Designing a minibinder against the eIF3 subunit M PCI domain

The target is the PCI domain of eukaryotic translation initiation factor 3 subunit M from Aspergillus oryzae.

Target sequence: AQTHILQALQTIPAAQASSKEARDLAIRALTSALTHPAVFDFTPLTASDAVQALRSSDSTLFELLEIFTADTLDAYEAFVTATPLAGISGGVLADAGEALQNKMRLLTLASLAASTPSRSLPYATIAASLRVPAEDVEKWVIDTIRAGLVEGKLSQLRSEFLVHRATY

Starting binder, 75 residues: SIIELIIKILEILLEILKAYYGKKKEKYEALMAELKAAGDKKKEEEVKKAQAESLREYYRKRRPIMRMIQELRAQ

Predicted starting complex, target first:
Amino acid sequence: AQTHILQALQTIPAAQASSKEARDLAIRALTSALTHPAVFDFTPLTASDAVQALRSSDSTLFELLEIFTADTLDAYEAFVTATPLAGISGGVLADAGEALQNKMRLLTLASLAASTPSRSLPYATIAASLRVPAEDVEKWVIDTIRAGLVEGKLSQLRSEFLVHRATY
Amino acid sequence: SIIELIIKILEILLEILKAYYGKKKEKYEALMAELKAAGDKKKEEEVKKAQAESLREYYRKRRPIMRMIQELRAQ
């Protein structure tokens, strides 16, 4: 479904990028990608003229895309507190809060791992960055590994995640 | 080098931005304490929304500066 939506998005001529039909398709593509549990790369969306047109027509939704592309959980939490999901683009994300927060946590952990020169991430640091209880840290690390965003090993003895690869 | 100097200037801008919005955060926190003591629930919600918007604005302004630093370091 996501692949078909992206293909349809790519067929829109630049002259039609601001049309009502293009806007509807861009909103569906963006909403689907943000909520899809296996989608973490938003480059195909940002390359689309129809998605870029949302900057003017649906600026709040576009800001959310920018957060998922280039920022972390702290920015996301500030955003949704100021602009509840139900009020964005007619409510297309009203029920997506859990999915979006979970994805932001995975992306935030990947970003944290990529920016850690020592390759050692203490569980306490992960818990603080992801805003999760300490007992849940290993679950989130495993989920991030399963998503393909990082590689590494958990050390329960040292309460740390040892990063082997973090390219996302 | 010139690149390192530009990065340091951008880092100073980030500190200025952080200080500016940090002062706004302190102002909103003080106002919230007053409103809680007065029991004004409606104004508490208004201030919470204003504080959230201020924090959202901070991240919106910080993001392009962070991107510029990242791009300069990749050269």

All structures and binding effects here are computed estimates, which only experiments could confirm.

1. Q: V47A+E71I changes two residues in the binder's second helix, neither in steady contact with the target. True or false: this variant is predicted to bind less well than the starting design.

A: False; it is predicted to bind better, and both edits are carried forward. Neither new residue makes a steady contact, so the contacts do not explain the gain, and neither edit can be credited alone.

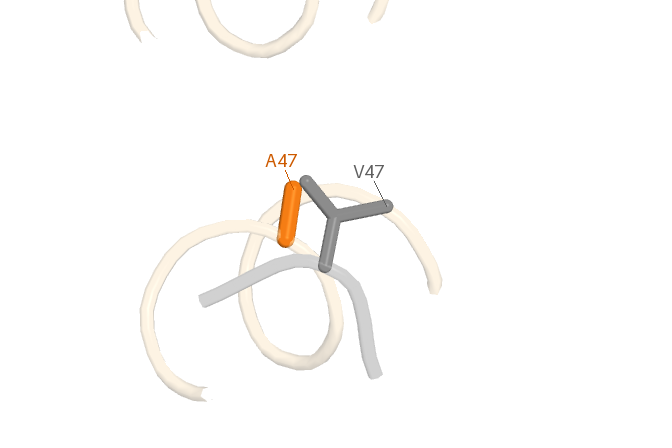
V47A, with the old side chain in gray and the new in orange; target residues, otherwise blue, are too distant to be drawn. Each close-up shows one of several predicted models, with close polar atoms joined by dashes; a bond that most other predictions lack is treated as absent in the text.

2. Q: Binder residues R67 and L72 also have no lasting contact with the target. What does R67M+L72A do to affinity?

A: It leaves predicted affinity about level with the best design so far, and the edits are not kept. M67 only grazes target A70, and A72 stays off the interface, which probably gives the target little new to hold.

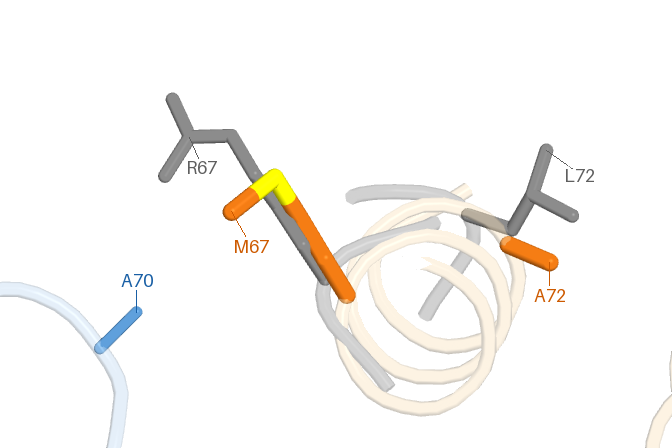
R67M+L72A, shown with target A70.

3. Q: Binder R56 lies against target E63 and F79, forming a salt bridge with E63 and a hydrogen bond to target T83. Binder Y59 rests on target D74, A75 and A78. How is binding affected by R56N+Y59F?

A: Negatively, in the prediction, so the variant is set aside. F59 retains the tyrosine's contacts, but N56 touches only target F79, and binder R63 loses contact with target E66. Replacing a long, positive side chain with a short, neutral one seems the likelier cause, though the edits are not separated.

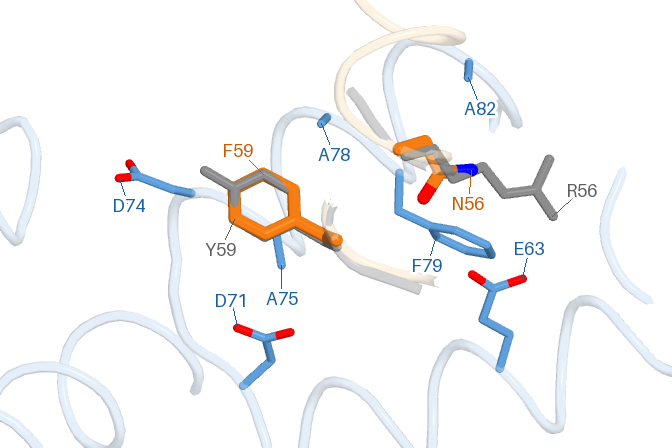
R56N+Y59F among target residues including E63, D74, A75, A78 and F79.

4. Q: Binder Q51 has no steady partner on the target. Is Q51Y likely to make the binder stickier?

A: No, predicted binding is about unchanged, and Q51 stays. The tyrosine finds no partner either, so its ring apparently adds no useful binding surface.

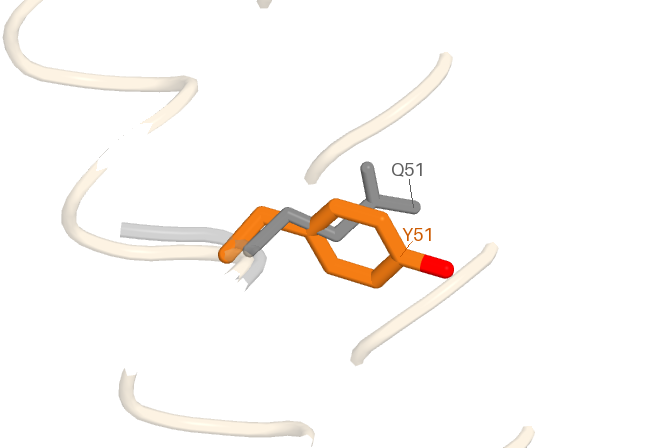
Q51Y, with no target residue near enough to be drawn.

5. Q: Binder S54 is another second-helix residue without a stable target contact. Is binding lost with S54V?

A: No, predicted binding improves, and S54V joins the best design so far. V54 itself remains out of contact, but binder K48 now meets target T81, and binder K49 meets target A82. The nonpolar valine may subtly change how this stretch of helix sits, helping indirectly.

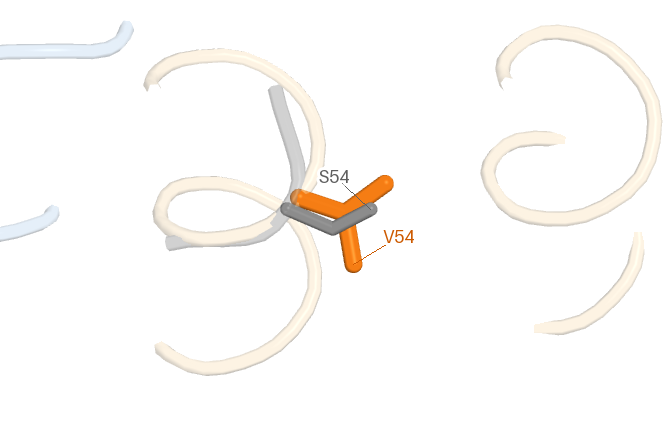
S54V, with no target residue close enough to appear.

6. Q: Binder R62 and R63 both form salt bridges with D71 in a target loop, and R63 also leans on target E66 and A70. True or false: with R62E+R63L, predicted binding falls short of the best design so far.

A: True, by a wide margin, and both arginines stay. No reliable bound arrangement emerges, so new contacts are unknown. The edits plausibly strip target D71 of its positive partners while placing a repelling charge nearby, but their separate effects are unresolved.

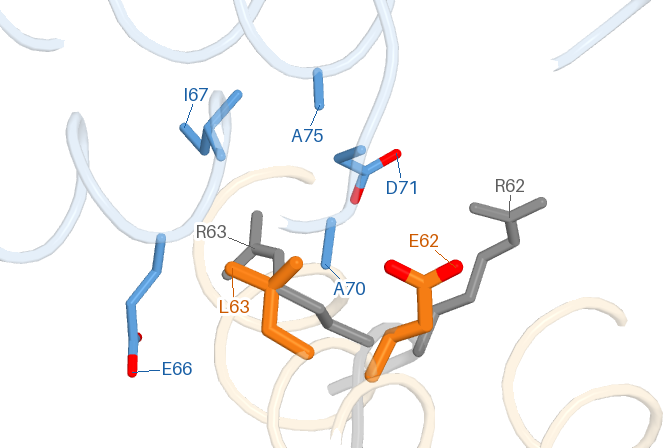
R62E+R63L beside target E66, I67, A70, D71 and A75.

7. Q: Binder E53 touches target A82, while binder R60 forms a salt bridge with target E63. What does E53D+R60E do to affinity?

A: It lowers predicted affinity sharply, and the edits are dropped. The binder's placement becomes uncertain. E53D shortens a side chain while keeping its charge, whereas R60E reverses a charge beside target E63, making repulsion a reasonable but unproven explanation.

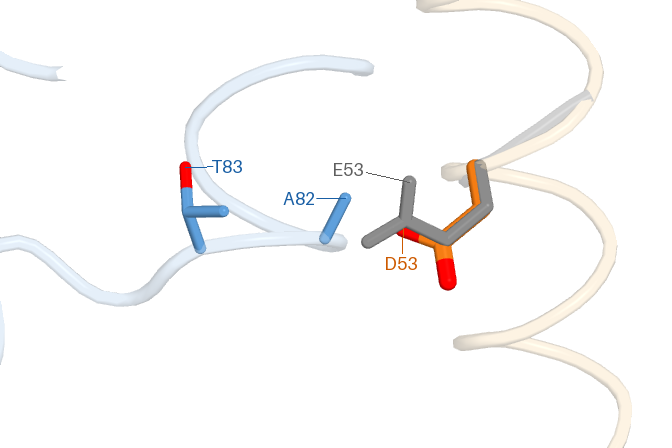
E53D laid onto the earlier design's pose, near target A82 and T83.

8. Q: Binder Y59 covers D74, A75 and A78 on a target helix. How is binding affected by Y59L?

A: Very negatively, according to the prediction, so Y59 stays. This edit alone leaves the complex without a trustworthy structure. Since phenylalanine holds the same contacts as tyrosine in variant 3, a broad, flat ring probably covers the target's small alanines in a way that branched leucine cannot.

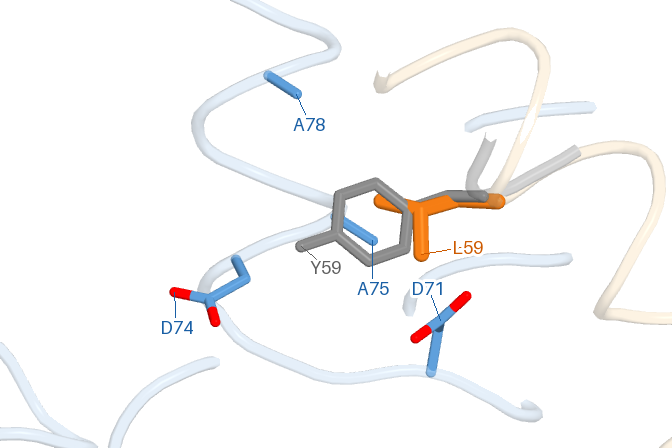
Y59L facing target D71, D74, A75 and A78.

9. Q: In the best design so far, binder L55 just brushes target A78. Is L55V likely to make the binder stickier?

A: No, it is expected to bind about as well, and the edit is not adopted. V55 settles against target A78, and binder R63 gains a salt bridge with target E66, but binder Y59 loses its contact with A78. These changes may cancel out.

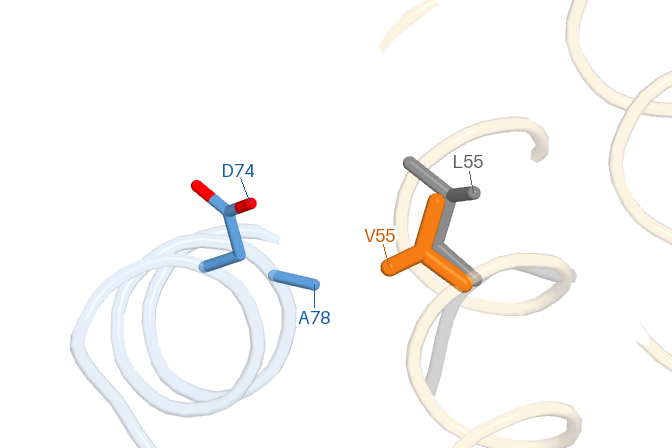
L55V next to target D74 and A78.

10. Q: Binder A52 nestles against T81 and A82 at the end of a target helix. Is binding lost with A52Q?

A: Yes, predicted binding declines steeply, and A52 is retained. The variant cannot be placed on the target with confidence. Alanine's methyl group likely allows a close approach between the helices that the longer, polar glutamine disturbs.

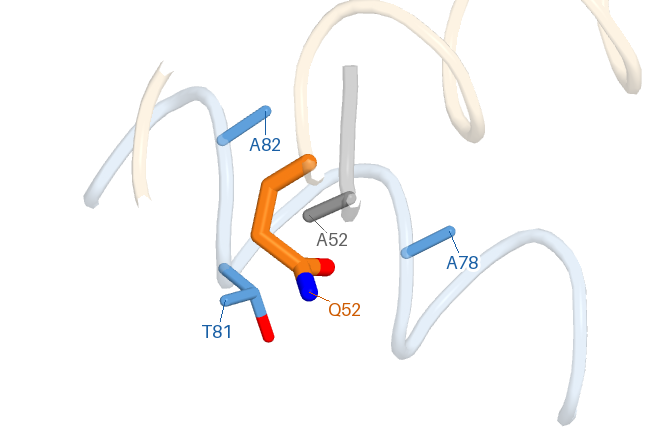
A52Q opposite target A78, T81 and A82.

11. Q: Binder K48 touches target T81, and binder A52 touches target T81 and A82. True or false: with K48T+A52Y, the binder is expected to hold the target less well than the best design so far.

A: True, predicted binding is far weaker, and neither edit is kept. Y52 still reaches target T81 and A82, but T48 has no steady contact, and binder K49 lets go of A82. As in variant 10, extra bulk at position 52 may spoil the fit, although K48T could contribute.

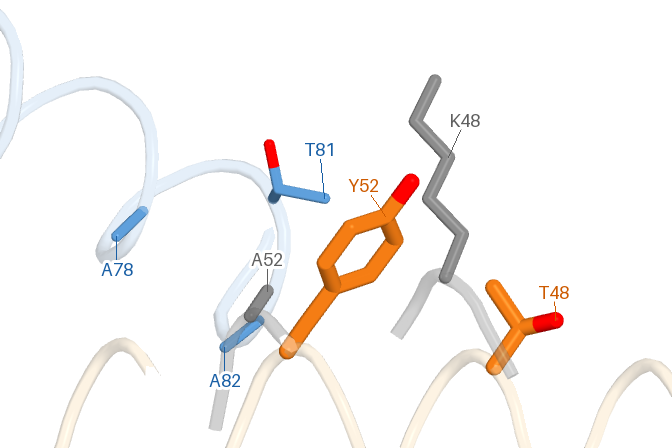
K48T+A52Y with target A78, T81 and A82.

12. Q: Binder K49 rests against target A82, which binder A52 contacts along with target T81. What does K49Y+A52E do to affinity?

A: It greatly lowers computed affinity, and the variant is discarded. There is no dependable structure from which to read contacts. The result again fits a need for a small residue at position 52, without ruling out harm from K49Y.

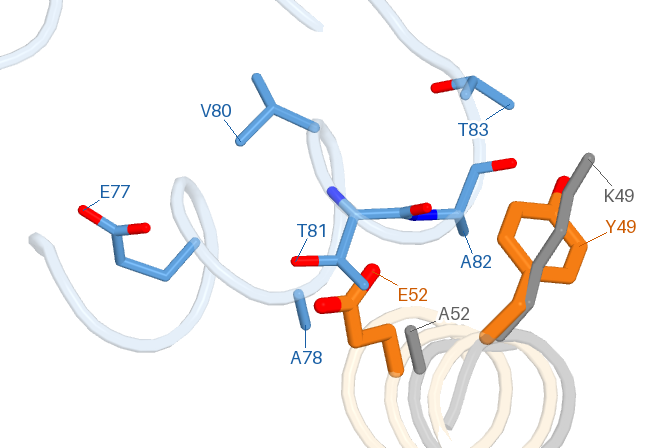
K49Y+A52E laid onto the earlier design's pose, with target residues including A78, T81 and A82.

13. Q: Binder R56 lies along target F79 and E63, pairing with the latter's charge, while binder R67 has no steady contact. How is binding affected by R56K+R67Y?

A: Negatively, with a large predicted loss, so both arginines remain. How this variant would sit on the target is unclear. Lysine keeps the positive charge but lacks arginine's reach and flat, hydrogen-bonding tip, which may matter at position 56. An effect of R67Y cannot be excluded.

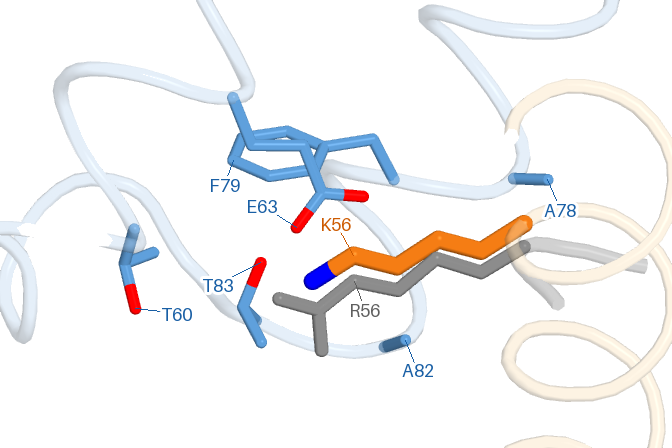
R56K laid onto the earlier design's pose, near target residues including E63, F79 and T83.

14. Q: Binder K49 contacts target A82, and binder R56 spans target E63 and F79. Is K49E+R56A likely to make the binder stickier?

A: No, it is predicted to be less sticky, and the edits are left behind. A56 touches target A78 instead, E49 has no steady contact, and binder K48 loses target T81. Binder R60 now presses against target E63, and binder R63 forms a salt bridge with it, perhaps partly compensating for the missing arginine.

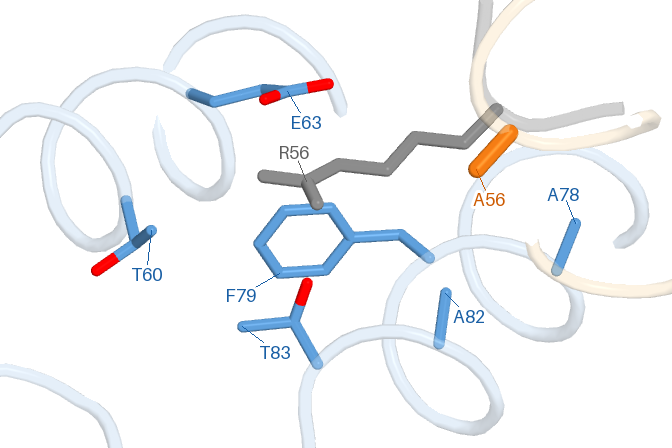
R56A amid target residues including E63, A78 and F79.

15. Q: Binder E53 sits against target A82, and binder R60 makes its salt bridge with target E63. Is binding lost with E53V+R60Y?

A: No, predicted binding is roughly preserved, though the best design so far is not replaced. Y60 lies against target E63, V53 skims target A82, and binder K48 and K49 lose their contacts. The salt bridge at position 60 thus appears replaceable, which suggests that variant 7 suffers from more than its removal, possibly from the added negative charge.

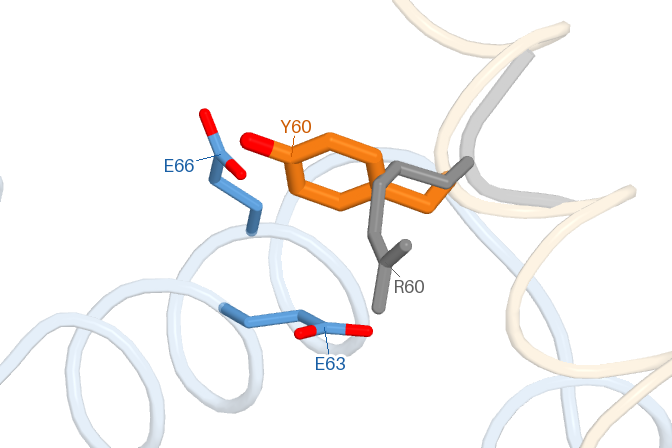
R60Y beside target E63 and E66.

16. Q: Binder R56 engages target E63 and F79, while binder R63 engages target E66, A70 and D71. True or false: R56L+R63M weakens predicted binding relative to the best design so far.

A: True, and severely, so neither edit is adopted. The binder shifts on the target, with L56 contacting only target F79 and M63 making faint contact with target A70 and D71. Nonpolar side chains cannot replace the salt bridges to target E63 and D71, which probably accounts for the combined loss.

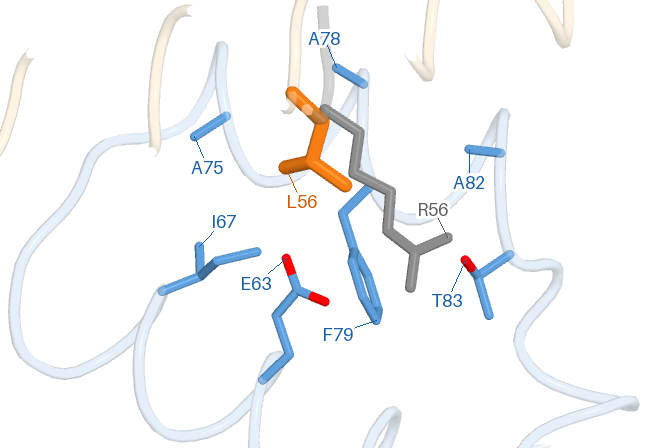
R56L with target residues including E63, I67 and F79.

17. Q: Binder R56 combines contact with target F79 and a salt bridge to target E63. What does R56F alone do to affinity?

A: It lowers predicted affinity drastically, and R56 stays. No convincing bound structure is found. A ring might seem a good partner for target F79, but it cannot pair with the charge of target E63, and its rigid bulk may fit poorly. That would agree with the milder losses in variants carrying the smaller asparagine or alanine.

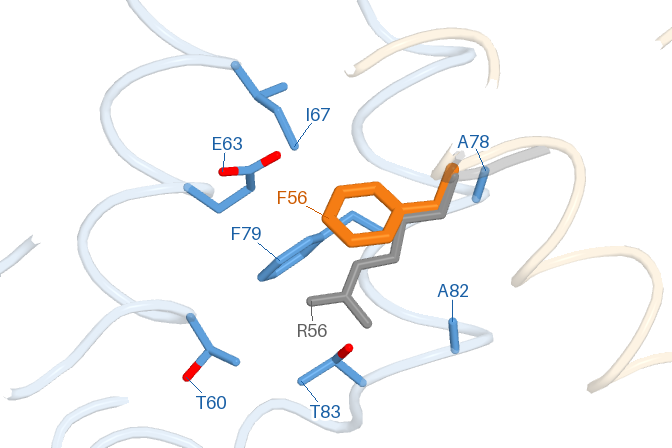
R56F surrounded by target residues including E63, F79 and T83.

The best design overall is variant 5, carrying V47A+S54V+E71I. It is predicted to bind far better than the starting design, with a confidently modelled interface.

Final sequence: SIIELIIKILEILLEILKAYYGKKKEKYEALMAELKAAGDKKKEEEAKKAQAEVLREYYRKRRPIMRMIQILRAQ

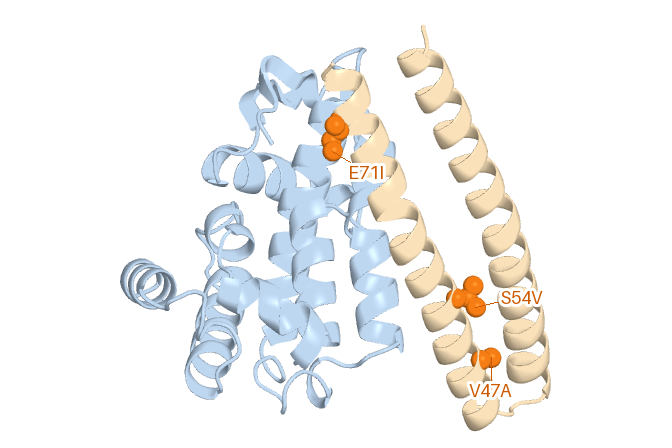
The final complex, with the target in pale blue, the binder in pale orange and side chains that differ from the start as orange spheres.

The predictions favor a binder whose second helix offers positive charge to the target's acidic residues and a close fit to its small ones. Arginine is preferred at binder position 56, reaching target E63 and F79, and at 62 and 63, tested only in combined edits, facing target D71. Position 59 appears to need an aromatic ring over target D74, A75 and A78, and position 52 a small side chain, here alanine, against target T81 and A82.

Other binder positions look more forgiving: 55 accepts leucine or valine, and 60 accepts arginine or, alongside E53V, tyrosine. The predicted gains all come from residues without steady target contacts, so such positions are worth exploring. At the interface, the predictions argue against enlarging A52, removing the ring of Y59, replacing R56, or putting acidic residues opposite target E63 and D71.